Q: The target is a NERD domain-containing protein from Phaeodactylibacter sp., possibly just one domain of it. Its sequence is: MAFEESRLRFNFLEGHWEHLVKYDEEKDYRKLEQSIPGTKGVDFIGISNHDIFFFEVKNYRGHKIASKQKIDELEIIVAQKVRDTLGGIVGGVRNSTNREESWQQHLKFLGDKKKRLNIVLWIEEDPRHRQPKEQNIYSQILTQKLKQHLSWLSCKVIVANKANNPIIDKLQVDFLPEH

The starting minibinder is: HDFNEFDFSLDDLYNGEGFLKNRDRLVKVLRASLERAQKAGDTEQAEEIEQFLKDLDEFAAEAQ

Predicted starting complex, target first:
Amino acid sequence: MAFEESRLRFNFLEGHWEHLVKYDEEKDYRKLEQSIPGTKGVDFIGISNHDIFFFEVKNYRGHKIASKQKIDELEIIVAQKVRDTLGGIVGGVRNSTNREESWQQHLKFLGDKKKRLNIVLWIEEDPRHRQPKEQNIYSQILTQKLKQHLSWLSCKVIVANKANNPIIDKLQVDFLPEH
Amino acid sequence: HDFNEFDFSLDDLYNGEGFLKNRDRLVKVLRASLERAQKAGDTEQAEEIEQFLKDLDEFAAEAQ
């Protein structure tokens, strides 16, 4: 199954994923967002083995200037999206007419201490603006800051890109043409 | 909340005098976080922080 987001194609490898949703396009999420302006959900949700995954995508490739994100600004925004997504899943369990089983499975995993929640922040940057070693340090700073904002939630944080993909056995990403 | 006190970009980390000041603050915060992870028995977090400290030392050495 493949999702397209921000001119990237996310190829979720067959046999590895269950209850994959492009959450920001789901009717149940859209109802929440319309009811509470400023609500933001993550891009994708899926289950793999004993883990549930939330995906947030930031693609800065093709921009004329380097993407320079303040650590506090980006990780706080992502933490808020995680929080809002948790509430939206519960809302989906209670109100969905077409996706109830997926929301129920997502909620079941989220409430089970034997299941791991993984927050994947997928960030693509233009390599002309940041060397690989600099990107590695930035990713590690961002990982630790996001973990601290989510310290009330037992989760793993993964900051990844196509060049450094720790879940390549489950997910492969392609760049789509500009425009 | 130690990491939330970083209000600088990565570029600020590497700008001469700013690098030395911000690197020392980051190392101090990472060492405190490592101690907390070890005390809590969070082996995965401890290994992650140890790798981060190693990568930071290697980056600083190559910048000279």

Where do they meet?

A: Mainly along the target helix running through Lys133 to Gln148. The binder's third helix lies against it, with Phe52, Leu56 and Phe59 around target Ile137, while binder Leu13 and Leu26 touch Ile141. Binder glutamates pair with target Arg116, Lys133, Lys147 and Lys156. All structures and binding outcomes here come from a predictive model, not from measurement.

Q: What does phenylalanine in place of Leu10, in the binder's first helix, do?

A: Predicted binding is about the same. The ring keeps leucine's contact with target Tyr138 and reaches Ile71, and the backbone hydrogen-bonds to Asp72, with no net benefit. The starting design remains the current lead.

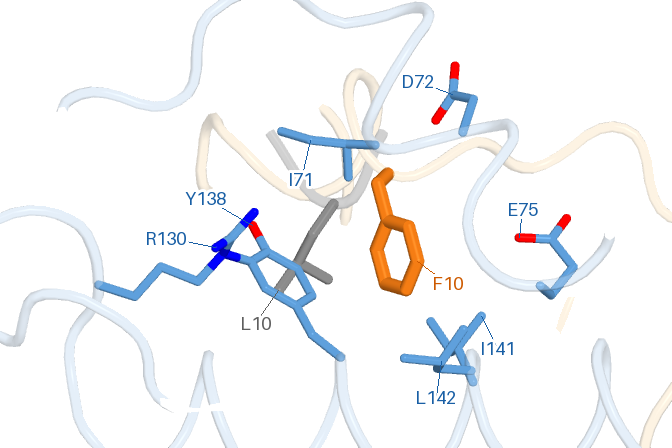
Phenylalanine in place of Leu10 near target Ile71, Asp72 and Tyr138, with the old side chain gray, the new one orange and target residues blue. The close-ups each come from a single predicted structure, whose polar contacts are dashed; the discussion ignores those that don't recur across predictions.

Q: And tyrosine in place of Phe3, in the binder's opening loop?

A: Again the prediction hardly moves, and the edit is left behind. Phe3 rests on target Gln148 and bonds to it through the backbone; tyrosine only grazes it. Binder Asn4 and Glu5 pick up bonds to Lys145 and Gln148, perhaps compensating.

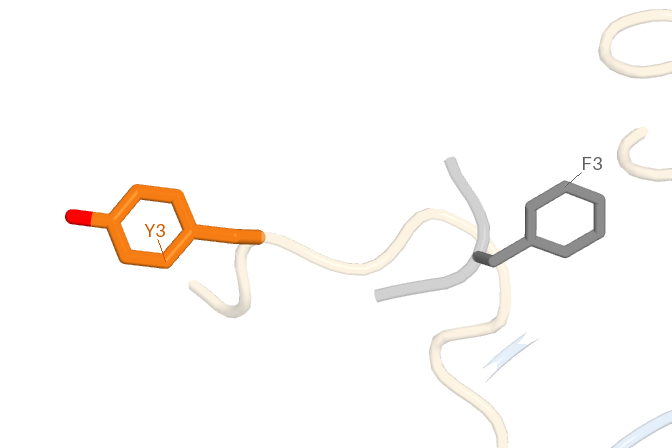
Tyrosine in place of Phe3, with the old binder overlaid on the new pose and no target residue close enough to draw.

Q: What about leucine in place of Phe52, in the third helix?

A: This mutant is predicted to bind better and becomes the current lead. Leucine keeps the contacts with target Gln140 and Ile141 but gives up Ile137 and Gln144. Elsewhere, binder Tyr14 gains hydrogen bonds to the target loop at His129 and Arg130. A smaller hydrophobic side chain may let the binder settle more comfortably.

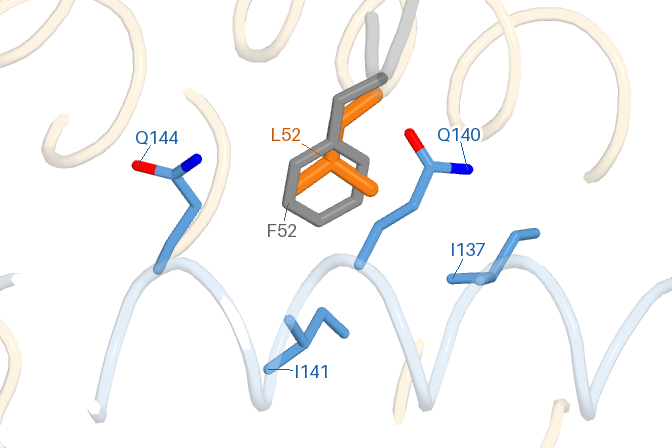
Leucine in place of Phe52, beside target Ile137, Gln140, Ile141 and Gln144.

Q: One turn along, arginine in place of Leu56?

A: It is predicted to bind far worse, so Leu56 stays. Arginine still touches target Ile137, but probably puts a charge where a nonpolar surface belongs. Binder Gly16 also loses its backbone bond to Glu134.

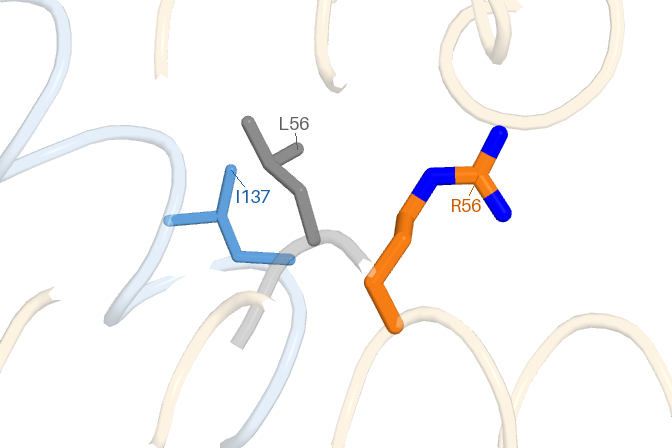
Arginine in place of Leu56, beside target Ile137.

Q: In the opening loop, proline in place of Phe3 together with leucine in place of Phe6?

A: The pair is predicted to bind worse and is dropped. Proline loses the backbone bond to target Gln148. Leucine still lies on Gln144 and Lys145, but no longer covers Ile141 and Gln148 as the ring does. Either edit could be responsible.

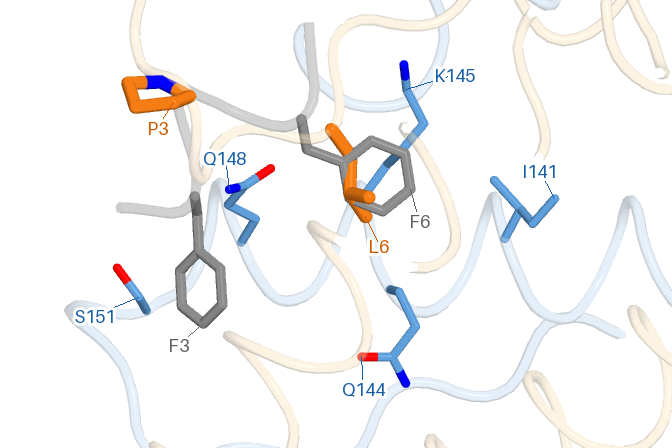
Proline in place of Phe3 and leucine in place of Phe6, near target Ile141, Gln144, Lys145 and Gln148.

Q: How about leucine in place of Tyr14, in the first helix, with glutamine in place of Glu58, in the third?

A: Worse binding is predicted, and neither is kept. Tyr14 lies against target Lys68, His129 and Arg130, hydrogen-bonding to the loop; leucine sits on Ile137 and Tyr138 instead. Position 58 has no lasting target contact either way, so losing tyrosine is the likelier cause, though it is not isolated.

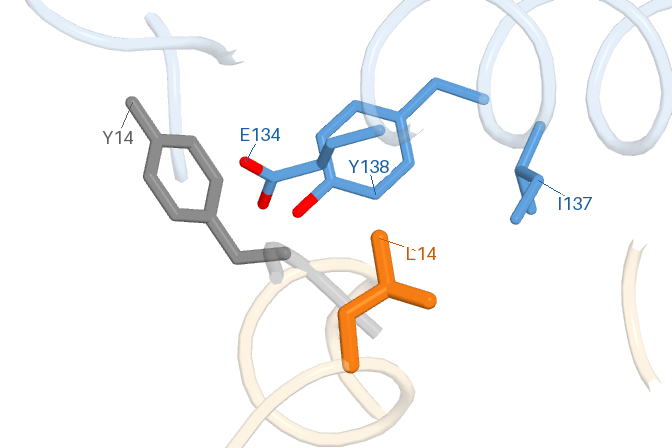
Leucine in place of Tyr14 near target Glu134, Ile137 and Tyr138, with the old binder overlaid on the new pose.

Q: And phenylalanine in place of Tyr14, plus phenylalanine in place of Leu52?

A: That is also predicted to bind worse than the current lead, which stands. Lacking the hydroxyl, the ring at 14 leaves the target loop for Glu134 and Ile137, while Phe52 resumes its original contacts. Undoing the earlier gain at 52 could explain the result alone, so the hydroxyl's worth is uncertain.

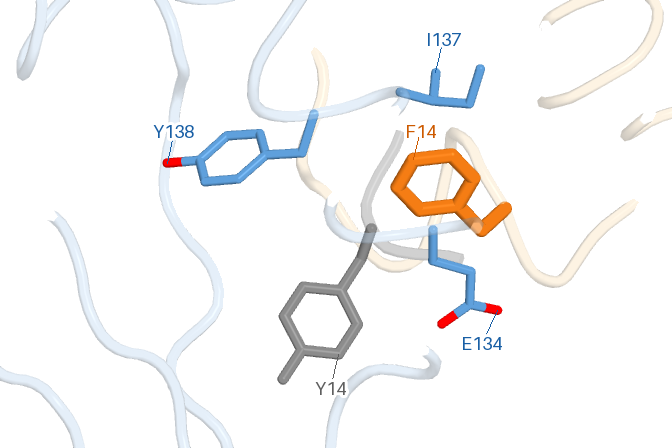
Phenylalanine in place of Tyr14 near target Glu134, Ile137 and Tyr138, with the old binder overlaid on the new pose.

Q: What happens with lysine in place of Leu52?

A: The mutant is predicted to bind far worse and is discarded. It has no reliable placement on the target, so its contacts cannot be read. Leucine sits against target Gln140 and Ile141, where burying a charge is presumably costly.

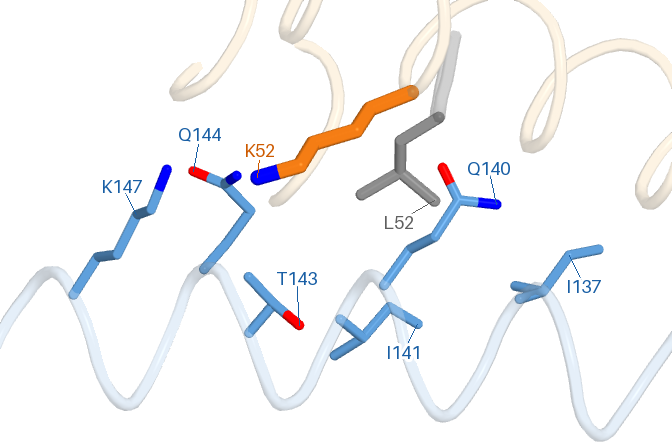
Lysine in place of Leu52, overlaid on the earlier design's pose near target Ile137, Gln140, Ile141 and Gln144.

Q: In the first helix, methionine in place of Leu10 with serine in place of Asp11?

A: Together they are predicted to bind better, and both enter the current lead. Leu10 by now touches target Ile71, Leu142 and Lys145; flexible methionine keeps those and adds Tyr138 and Ile141. Asp11 only brushes Lys68 and Asp72, whereas serine rests on Lys68 and hydrogen-bonds to Asp72. Fuller packing and relief of repulsion between aspartates are both plausible, and the credit cannot be divided.

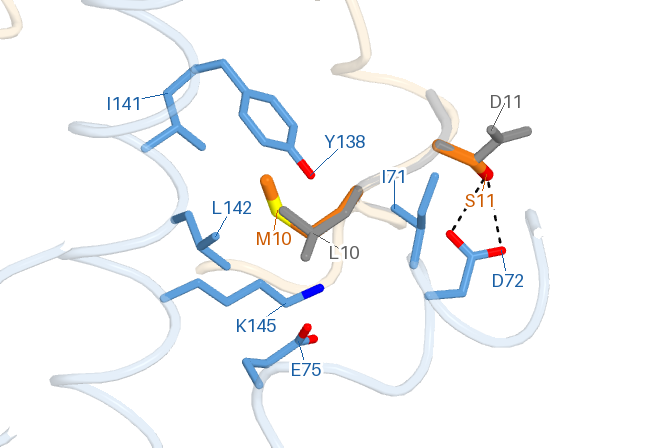
Methionine in place of Leu10 and serine in place of Asp11, near target Ile71, Asp72, Tyr138, Ile141 and Leu142.

Q: In the second helix, aspartate in place of Leu30?

A: It is predicted to bind worse, so Leu30 remains. Leucine only skims target Gln144 and aspartate makes no stable contact, which explains little. Leucine may instead support the binder's own fold.

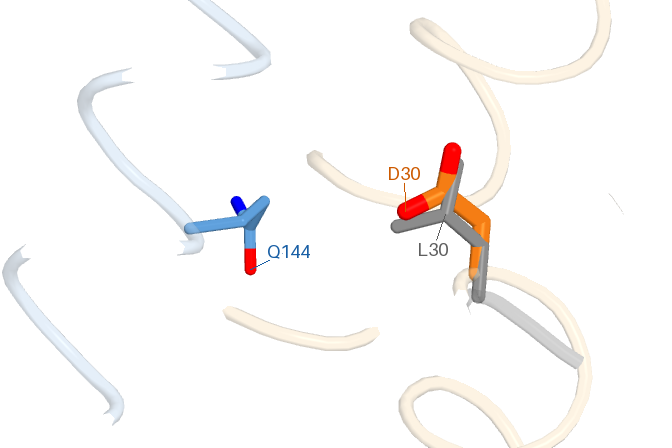
Aspartate in place of Leu30, near target Gln144.

Q: Histidine in place of Gln45, in the third helix?

A: Predicted binding is essentially unchanged, and the edit is not adopted. Glutamine hydrogen-bonds to target Gln144 and Lys147. Histidine keeps the first bond and merely leans on Lys147, which also loses its salt bridge to binder Glu48.

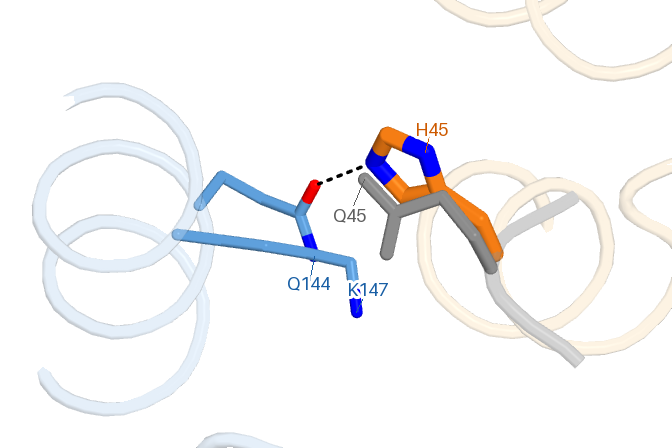
Histidine in place of Gln45, beside target Gln144 and Lys147.

Q: And arginine in place of Gln45?

A: It too is predicted to bind about as well, so Gln45 stays. Arginine bonds to target Gln144 but not Lys147. All these polar side chains reach Gln144, suggesting that the bond to Lys147 is dispensable.

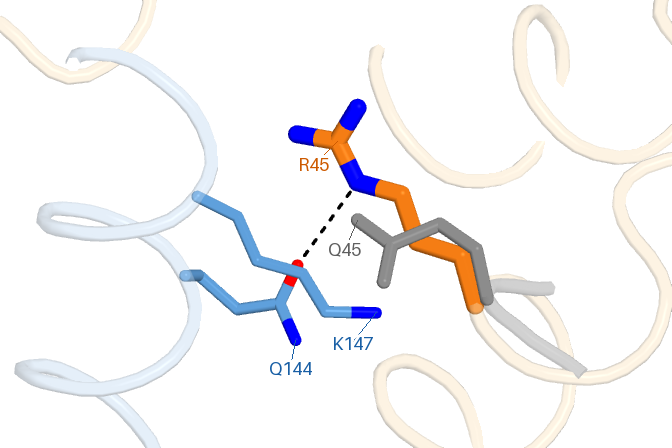
Arginine in place of Gln45, beside target Gln144 and Lys147.

Q: What about lysine in place of Gly16, early in the second helix?

A: The prediction is for worse binding, and glycine is retained. Its backbone hydrogen-bonds to target Glu134, which lysine scarcely reaches despite its opposite charge. Glycine may permit a close approach or backbone shape that lysine cannot.

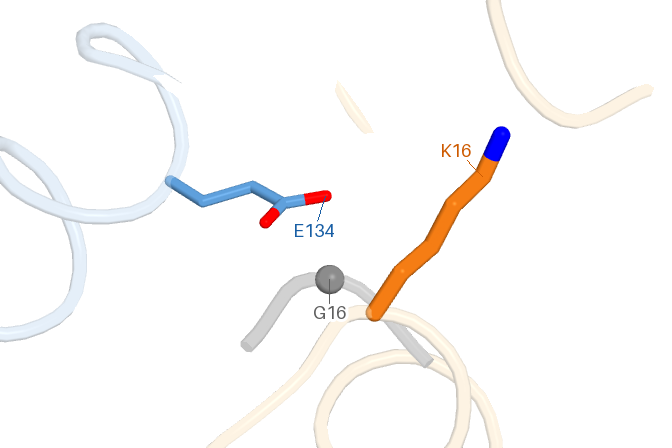
Lysine in place of Gly16, near target Glu134.

Q: Aspartate in place of Phe19, in the second helix, with glutamine in place of Leu52?

A: This mutant is predicted to bind far worse and is set aside. No dependable pose emerges. In the current lead, Phe19 covers target Glu134, Ile137, Tyr138 and Ile141, and Leu52 also meets Ile141. Polar replacements probably leave that hydrophobic patch poorly matched, though their separate effects are unknown.

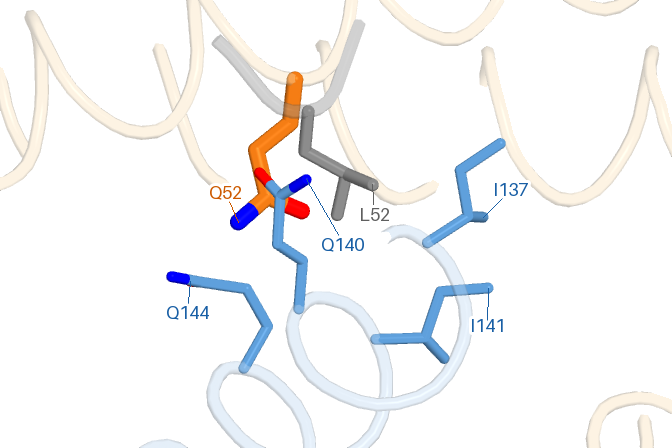
Glutamine in place of Leu52, overlaid on the earlier design's pose near target Ile137, Gln140, Ile141 and Gln144.

Q: Further along the second helix, arginine in place of Ser33?

A: It is predicted to bind better and becomes the current lead. Serine has no regular target contact, while the longer arginine hydrogen-bonds to Gln144. Binder Phe6 gains a backbone bond to Gln148, and Tyr14 a hydrogen bond to Glu125. The added reach to a polar partner probably helps.

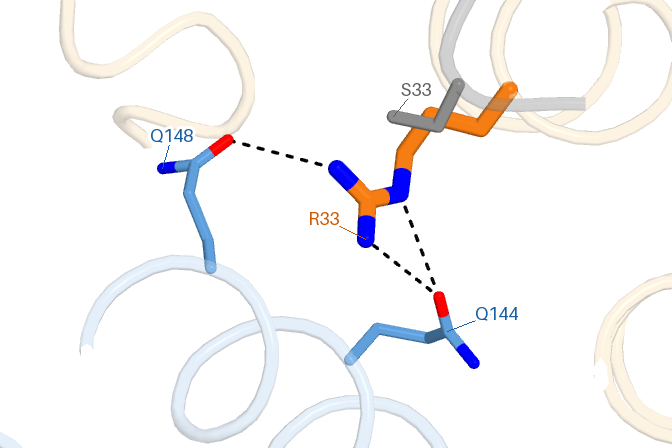
Arginine in place of Ser33, near target Gln144 and Gln148.

Q: And lysine in place of Leu13, in the first helix?

A: Far worse binding is predicted, so Leu13 stays. Leucine presses against target Ile141, whereas lysine finds no settled partner. Binder Phe6 also leaves Ile141, and backbone bonds from Phe8 to Lys145 and Met10 to Asp72 disappear. The charge seems to unsettle the surrounding interface.

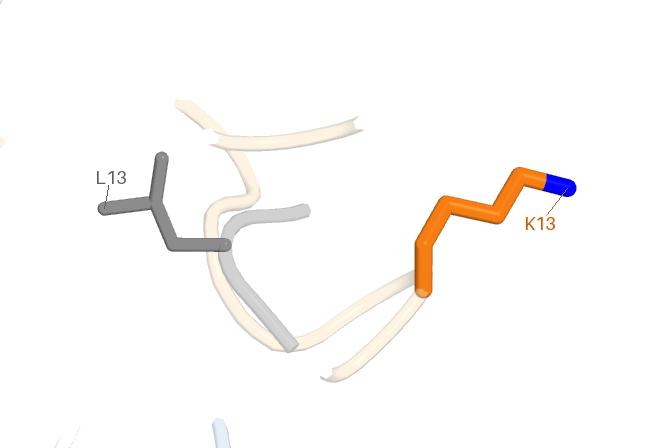
Lysine in place of Leu13, with the old binder overlaid on the new pose and no target residue close enough to draw.

Q: Which design is best overall?

A: The one carrying Met10, Ser11, Arg33 and Leu52. It is predicted to bind far better than the start, with a confidently modelled interface. Its sequence is: HDFNEFDFSMSDLYNGEGFLKNRDRLVKVLRARLERAQKAGDTEQAEEIEQLLKDLDEFAAEAQ

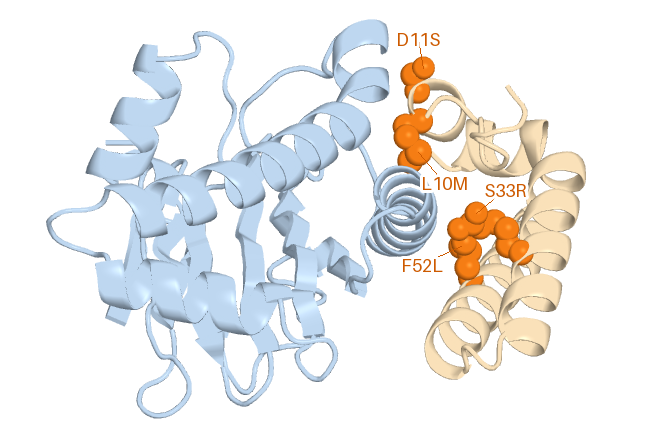
The final complex, with the target pale blue, the binder pale orange and side chains that differ from the start as orange spheres.

Q: So what does this target want from a binder?

A: The predictions favor hydrophobic cover over target Ile137, Tyr138, Ile141 and Leu142, supplied by binder Phe6, Met10, Leu13, Phe19, Leu26, Leu52, Leu56 and Phe59. At 52, they prefer leucine to phenylalanine.

Around that patch, they favor hydrogen-bonding partners: Ser11, introduced with Met10, for target Asp72; Tyr14 for the loop at Glu125 and Arg130; Gly16's backbone for Glu134; and Arg33 for Gln144. Position 45 accepts glutamine, histidine or arginine. Binder Glu44, Glu48 and Glu62 meet the target's positive charges, though their importance is untested.

Above all, the predictions favor keeping positive charge out of binder positions 13, 52 and 56. They also argue against lysine at 16, aspartate at 30, and making 19 and 52 polar together.